# Shaping a minibinder against a Dasania glutathione S-transferase

The target was a glutathione S-transferase family protein from Dasania. Its binding site spanned several helices, their adjoining loops and the C-terminal tail.

Target sequence: MAKICLYHYPGACSQVTMVALEIIGLEYDDCVIDIFSGAQKSPEYLKVNPRAKVPALLVNEDLLTENSAMIMYLHSIYPGAKLLPVINSELERARINADLQWCSGTVHPAVRMLRAPQRFSLSEPSGVYNKGVEYVRLILAELNMRLVANSWWYGDVYSMVDVYLHWCYGMALEAGFSLADYPAILRHAERVKLLPGYQRALAREQQAASKAGLELVD

Starting 63-residue minibinder: MKFRVKEVRYVYFGDLVIAYYIVIDPKGKKYFRFINMPRKDLKKADKKVYKNAKEWLIFRRLL

In silico complex, binder last:
Amino acid sequence: MAKICLYHYPGACSQVTMVALEIIGLEYDDCVIDIFSGAQKSPEYLKVNPRAKVPALLVNEDLLTENSAMIMYLHSIYPGAKLLPVINSELERARINADLQWCSGTVHPAVRMLRAPQRFSLSEPSGVYNKGVEYVRLILAELNMRLVANSWWYGDVYSMVDVYLHWCYGMALEAGFSLADYPAILRHAERVKLLPGYQRALAREQQAASKAGLELVD
Amino acid sequence: MKFRVKEVRYVYFGDLVIAYYIVIDPKGKKYFRFINMPRKDLKKADKKVYKNAKEWLIFRRLL
């Protein structure tokens, strides 16, 4: 029986993998790393993840990083949880991986430009912020149009792509970007919030925040 | 008025302004938040904070 430990911070992108674990119904330990206090750079955490980031997933003693990689791994080991569509060919695997990479390599970084532009520019972070606004507008316009025609990214059935996108556009809103022009995205957000695995992950995060003494009340 | 925004403070990071504030939902729960804006938007900062706080509360089903 594999021992699973997720290093996370409530509300950060680690929520995406926590939702995956809750959908599976897997037993796991969670460990809060307070990224606002800088605990991700502590000597103790650097021994776990030298890249100083959450999420980090330990499978026994083996480290796995990156939400997209964690989702692909968990789907391959627990296919019955249906974290992703059934893969019937290597081309289908590549297309699903491309969508996850779009989340991690395109959508998430654009939102990070809004949320933490100072991580990209030492002297003129507002230029980074403004480019983030441009990129996020284009990304969400495309997503909104797809969601007019479909309840979920892949059609009638949700996947972890929907959960990751939901976290991303929610973070754009938290960074100051209005979602008012994207009504299909807002309807999609309501559908994601009804997923039992999503609700369990939020409850688990709140419990973890309380245990760690954080003031992260939902 | 169903919600409140309190303790707004602005931190300057080059040409970026970070607005930190507390949102109090209709049930009295406190949420610690921040948003970014270019320094040129500072004259509208209070409006931007209030508008975002309201939209965020609606998005979270807290308003």
């Amino acid at each position: 029986m594999a021992k699973i430990c997720l290093y996370h911070y409530p509300g950060a992108c680690s929520q995406v993998t926590m939702v995956a674990l809750e959908i599976i119904g897997l037993e796991y330990d969670d460990c809060v790393i307070d990224i606002f206090s800088g605990a991700q750079k502590s000597p103790e955490y650097l021994k776990v993840n030298p890249r100083a980031k959450v999420p980090a997933l330990l499978v026994n003693e083996d480290l796995l990083t990156e939400n997209s990689a964690m989702i692909m791994y968990l789907h391959s080991i627990y296919p019955g949880a249906k974290l992703l569509p059934v893969i019937n060919s290597e081309l289908e695997r590549a297309r699903i991986n491309a969508d996850l990479q779009w989340c991690s390599g395109t959508v998430h970084p654009a939102v990070r430009m809004l949320r933490a532009p100072q991580r990209f520019s030492l002297s003129e972070p507002s230029g980074v912020y403004n480019k983030g606004v441009e990129y996020v507008r284009l990304i969400l316009a495309e997503l909104n149009m797809r969601l007019v025609a479909n309840s979920w990214w892949y059609g009638d059935v949700y996947s972890m792509v929907d959960v990751y996108l939901h976290w991303c556009y929610g973070m754009a809103l938290e960074a100051g970007f209005s979602l008012a022009d994207y009504p299909a995205i807002l309807r999609h957000a309501e559908r994601v919030k009804l997923l039992p695995g999503y609700q369990r992950a939020l409850a688990r995060e709140q419990q973890a925040a309380s245990k760690a003494g954080l003031e992260l009340v939902d | 008025m169903k919600f409140r925004v309190k303790e707004v403070r602005y931190v300057y990071f080059g040409d970026l302004v970070i607005a930190y504030y507390i949102v109090i939902d209709p049930k009295g729960k406190k949420y610690f938040r921040f948003i970014n804006m270019p320094r040129k938007d500072l004259k509208k900062a209070d409006k931007k904070v209030y508008k975002n706080a309201k939209e965020w509360l609606i998005f979270r089903r807290l308003l």

All structures and binding outcomes here were computed, and none was checked by experiment. A script made each design by swapping residues in the parent sequence, meaning the best one so far. Residues numbered above 100 belong to the target, and the rest to the binder unless stated otherwise.

## The binder's helix and fourth strand

The predicted effect of D15H+E55N on binding, judged against the parent sequence, was a large reduction. Asp15, in a loop, had hydrogen-bonded to target Ser126, while Glu55, on the helix, had bonded to Ser178 and the backbone of Leu179 and Ala180. The new complex could not be modelled reliably, leaving each swap's share unclear.

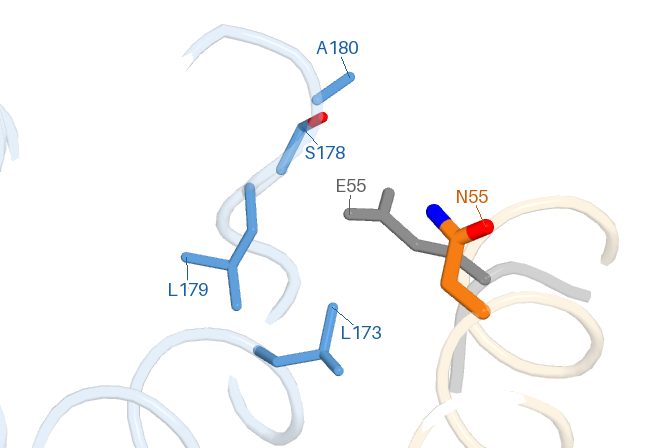
E55N, with the old side chain gray, the new one orange, and target Leu173, Ser178, Leu179 and Ala180 blue. The close-ups each come from a single predicted structure, whose polar contacts are dashed; the description keeps to bonds found in a majority of the models.

N36H+P38E, both on strand 4, rendered the binder much less potent in the prediction. His36 kept asparagine's hydrogen bonds to the backbone of target Leu114 and Arg115, but Phe34 lost its backbone bond to Arg115. Glu38 traded proline's packing against Ser126 and Tyr129 for a bond to Asn130. The larger side chains may have unsettled the strand.

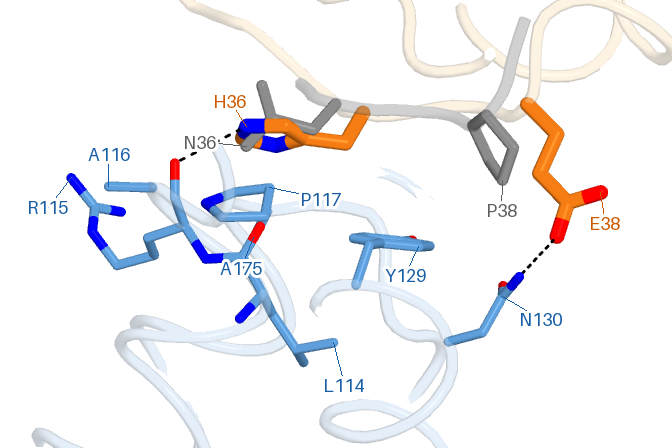
N36H+P38E beside target Leu114, Arg115, Tyr129 and Asn130.

The E55F+F59W variant was predicted to bind far worse. Trp59 occupied much the same patch as Phe59, around target Tyr169, Leu173 and Leu179. Phe55, however, only grazed Leu173 and could not make glutamate's hydrogen bonds, suggesting that hydrophobic bulk was a poor substitute for them.

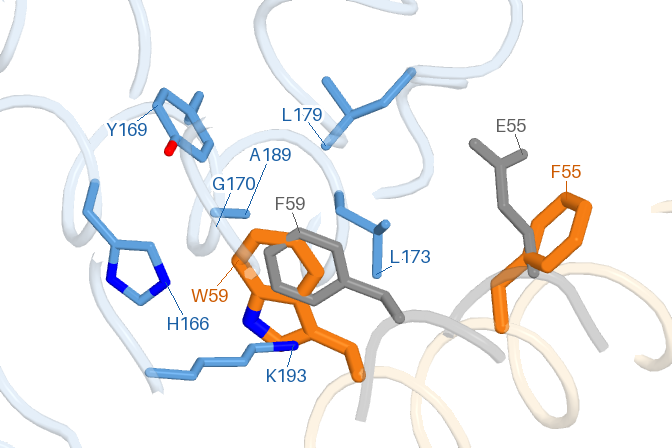
E55F+F59W with target His166, Tyr169, Leu173, Leu179 and Lys193.

The I35V+R60K variant showed reduced predicted binding. Valine, one carbon smaller than isoleucine, still touched target Gly176 but no longer Ala175. Lys60 formed a salt bridge with Glu174 in place of arginine's with Asp218, and Phe34 lost its backbone bond to Arg115. Either swap could have contributed.

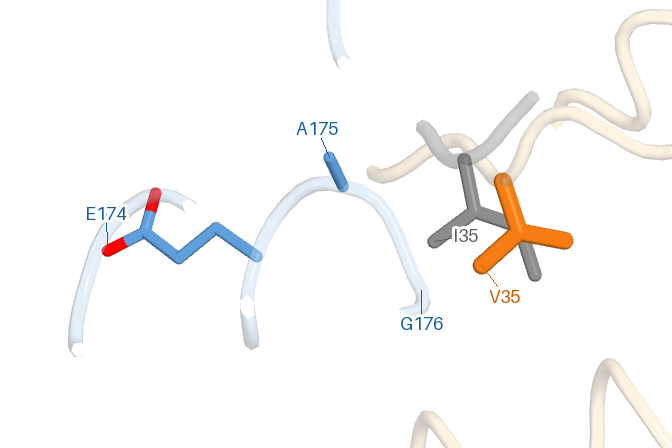
I35V next to target Glu174, Ala175 and Gly176.

The computed effect of P38K+N52T was a steep drop in binding. Pro38 had rested against target Ser126 and Tyr129, and Asn52 had hydrogen-bonded to the Leu173 backbone. No dependable binding geometry emerged, so it remained a guess whether flexible lysine or shorter threonine cost more.

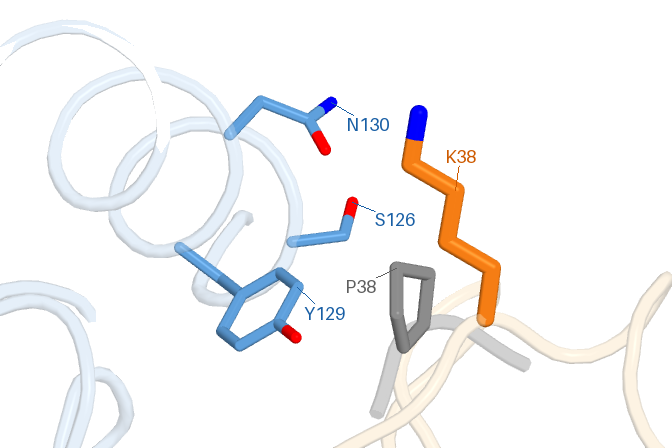
P38K near target Ser126, Tyr129 and Asn130.

K30M+N36E left the binder much weaker in the model. Position 30 made no lasting contact before or after. Glu36 gained a salt bridge to target Arg115 and main-chain bonds to Tyr129 and Ala175, but lost the bonds to the Leu114 and Arg115 backbone. That loss plausibly mattered most: an amide can donate hydrogen bonds to backbone carbonyls, whereas a carboxylate cannot.

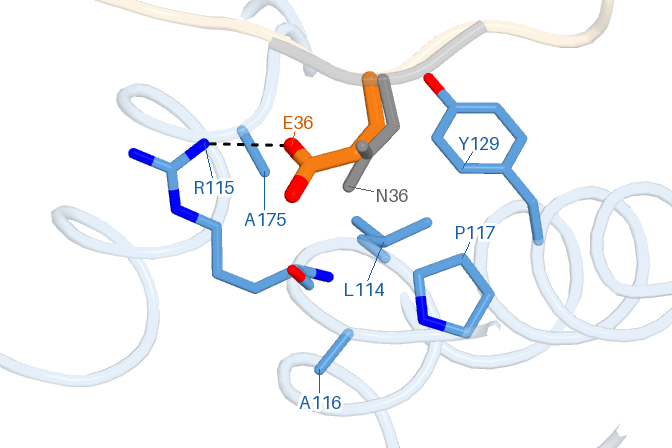
N36E among target Leu114, Arg115, Tyr129 and Ala175.

## Around target Leu173 and Ser178

The E55I+F59Y variant was expected to bind much worse, and it could not be placed on the target with confidence. Isoleucine removed the polar group that had reached target Ser178, while tyrosine added a hydroxyl to a ring that had sat in largely nonpolar surroundings. Both were possible liabilities.

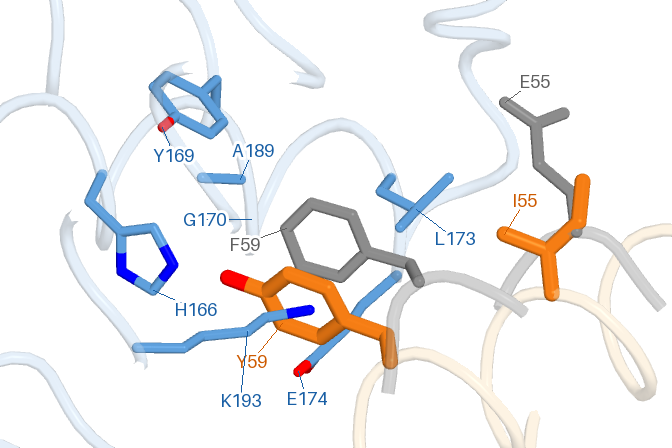
E55I+F59Y with target His166, Tyr169, Leu173, Ala189 and Lys193.

The D15Q+E55L variant showed sharply reduced computed binding. Both original carboxylates had hydrogen-bonded to a target serine, Ser126 and Ser178 respectively. Glutamine is longer than aspartate and uncharged, and leucine's side chain cannot hydrogen-bond, so both attachments may have suffered. There was no trustworthy structure to confirm this.

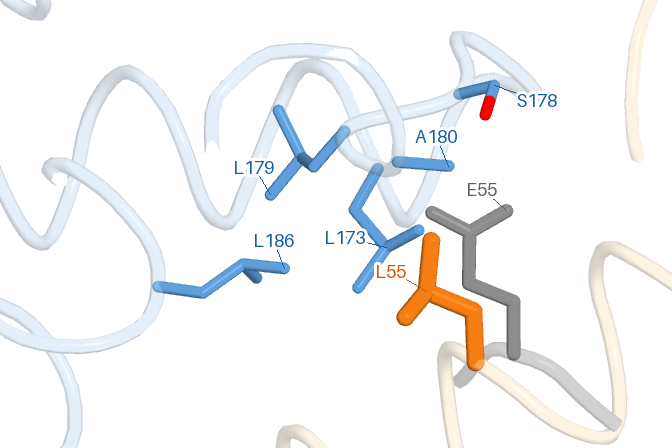
E55L beside target Leu173, Ser178, Leu179 and Ala180.

The effect of F34K+E55R was a large fall in predicted binding, with no reliable arrangement of the complex. Phe34 had lain against target Arg115, where lysine would bring a like charge. Arginine at 55 would put a hydrogen-bond donor where the Leu179 and Ala180 backbone presumably needed an acceptor.

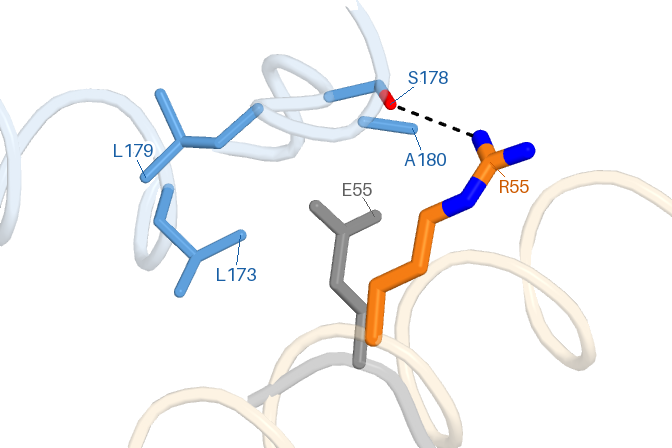
E55R with target Leu173, Ser178, Leu179 and Ala180.

I35Y+P38G made the binder far less potent, as modelled. Ile35 had fitted against target Ala175 and Gly176, perhaps too closely to allow an aromatic ring, and glycine gave up proline's rigidity and packing surface. The new contacts were too uncertain to test either idea.

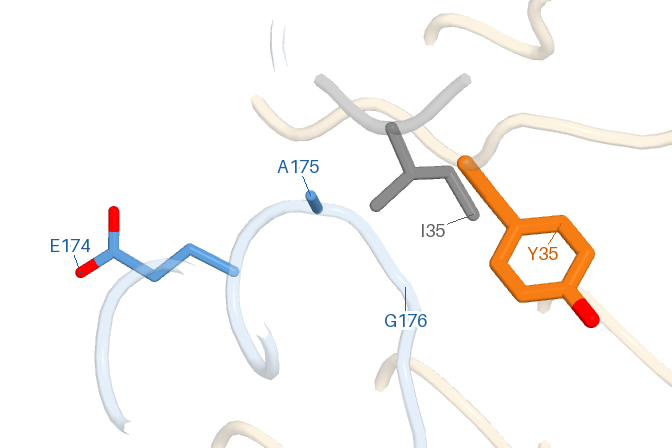
I35Y beside target Glu174, Ala175 and Gly176.

The K29L+E55Q variant was predicted to bind far more weakly. Leu29 gained a contact with target Val217, but Gln55 kept only the packing against Leu173. The Phe13 contact with Gln118 and the Arg60 bridge to Asp218 also disappeared. Since similarly shaped glutamine lost the hydrogen bonds, glutamate's charge probably mattered.

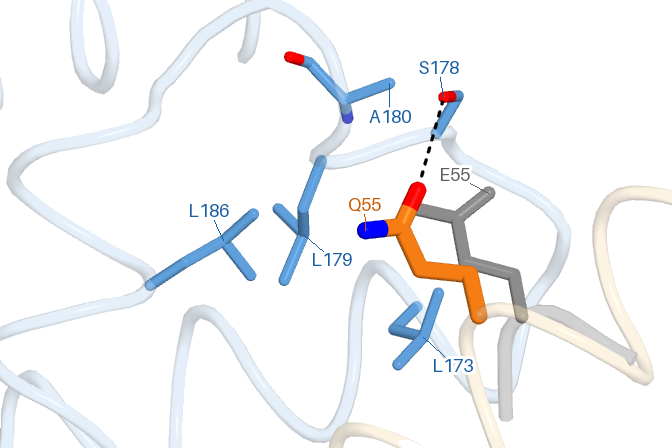
E55Q near target Leu173, Ser178, Leu179 and Ala180.

## The binder's sheet, target Arg115 and the tail

The L16K+F34L variant showed greatly reduced binding in the prediction. Leu16 had covered target Pro117 and Pro125, a nonpolar surface unlikely to welcome lysine. Leucine at 34 lacked the flat ring that had met Arg115. With no convincing model of the complex, these explanations stayed tentative.

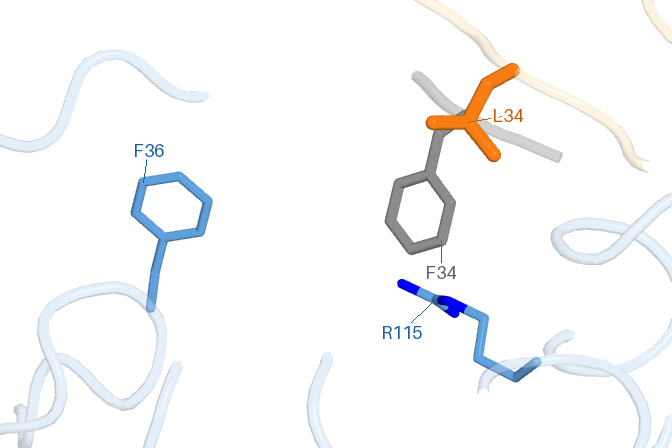
F34L with the target's Phe36 and Arg115.

The predicted effect of F32K+M37F on binding was an improvement. Phe32 had only brushed target Glu215, whereas Lys32 formed a salt bridge with it and a backbone-to-backbone hydrogen bond with Asp218. Phe37 lightly touched Tyr129, where methionine had made no steady contact, and Arg33 gained packing against Glu174. A positive charge beside the acidic tail seemed the likelier cause, although neither swap was tested alone. This design replaced the starting one as the parent sequence.

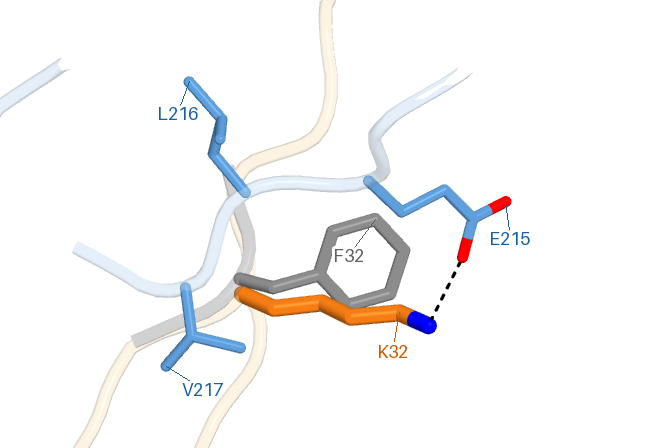
F32K alongside target Glu215, Leu216 and Val217.

## The loop facing target Pro125

F13S+K40E rendered the binder more potent in the model. Phe13 had skimmed target Pro125, Ser13 skimmed Gln118 and Pro125, and position 40 had no steady partner either way. Elsewhere, Asp15 gained packing against Glu124, as did Lys32 against Val217. Contacts at the swapped positions did not explain the gain. Both swaps were carried into the parent sequence.

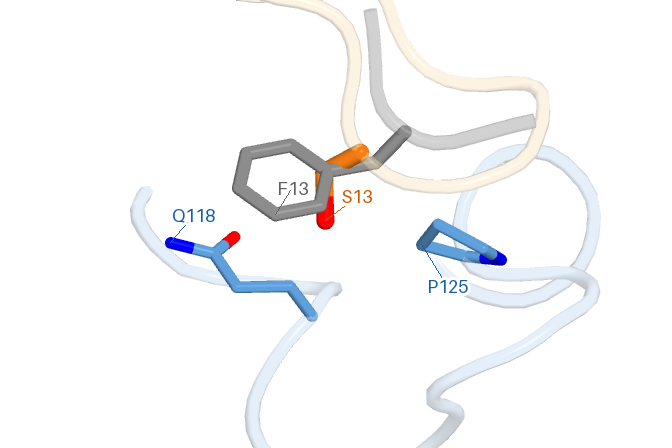
F13S near target Gln118 and Pro125.

The G14A+R60K variant was predicted to bind about as well as its parent. Alanine's methyl turned glycine's glancing contacts into packing against target Ser123 and Pro125. Lys60 again switched from Asp218 to Glu174, which also gained bonds from Arg33 and Trp56, while Lys32 and Arg33 lost contacts with the tail. Gains and losses may have cancelled, and neither swap was kept.

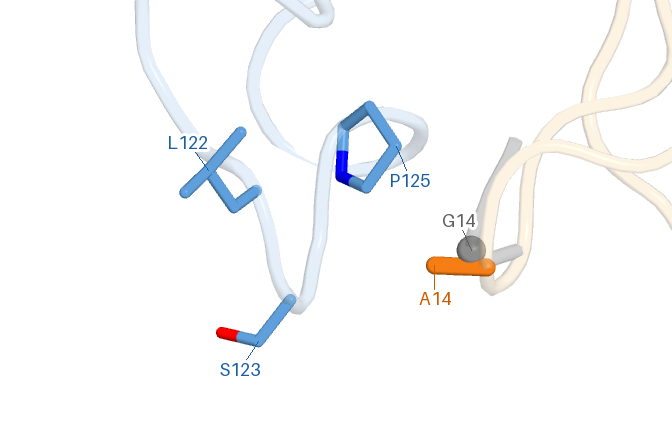
G14A beside target Leu122, Ser123 and Pro125.

## The surfaces at target Tyr169 and Tyr129

The W56R+F59V variant showed much poorer computed binding. Phe59 had contacted target His166, Tyr169, Gly170, Leu173, Leu179 and Ala189, but valine reached only Leu173, probably leaving the patch underfilled. Arg56 replaced tryptophan's packing against Asp218 with a hydrogen bond to its backbone, and Arg33 lost its bond to Glu174, so that swap may have contributed too.

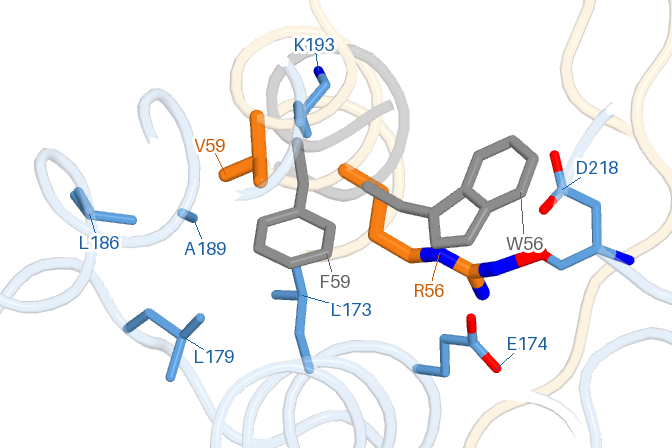
W56R+F59V with target Leu173, Glu174, Leu179, Ala189 and Asp218.

The effect of S13V+P38Y was a large reduction in predicted binding. Val13 settled against target Pro125, and Tyr38 kept Tyr129 and bonded to Asn130 but left Ser126. Meanwhile, Asp15 lost its hydrogen bonds to Ser126 and its contact with Glu124. The added bulk apparently gained contacts at the expense of more useful ones.

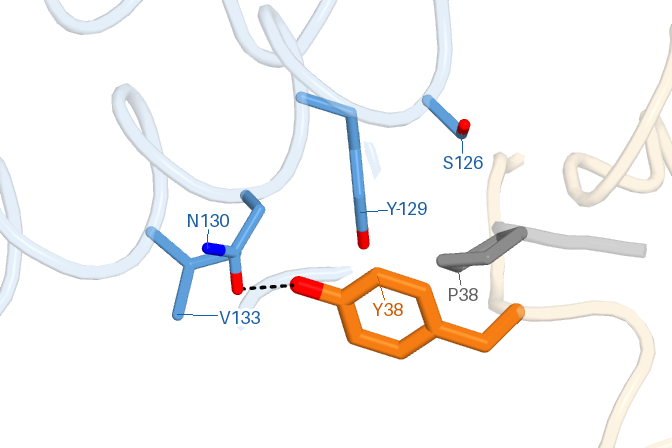
P38Y among target Ser126, Tyr129, Asn130 and Val133.

## The whole interface

The best design overall carried F13S+F32K+M37F+K40E. Its interface was confidently modelled, and it was predicted to bind better than the start.

Final sequence: MKFRVKEVRYVYSGDLVIAYYIVIDPKGKKYKRFINFPREDLKKADKKVYKNAKEWLIFRRLL

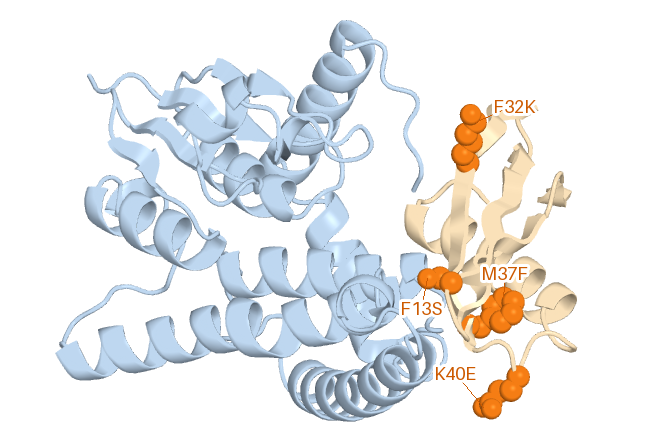
The final complex, with the target pale blue, the binder pale orange and the side chains of F13S+F32K+M37F+K40E as orange spheres.

Because swaps came in pairs, the preferences at single positions were inferences. On the binder's helix, the predictions favored glutamate at 55, facing target Ser178, and phenylalanine at 59, covering the patch around Tyr169 and Leu179. Every design that replaced either fared far worse. Along strand 4, they favored phenylalanine at 34 against Arg115, isoleucine at 35 against Ala175, asparagine at 36 for bonds to the target backbone, and compact proline at 38. Nearby, Asp15 suited Ser126, and nonpolar Leu16 suited the target's prolines. The acidic tail was matched by positive side chains, Lys32 and Arg60.

Overall, the predictions favored changing lightly engaged positions while preserving that core. They argued against exchanging hydrogen-bonding carboxylates for hydrophobic or basic groups, putting charges on packing surfaces, or resizing side chains that already fitted.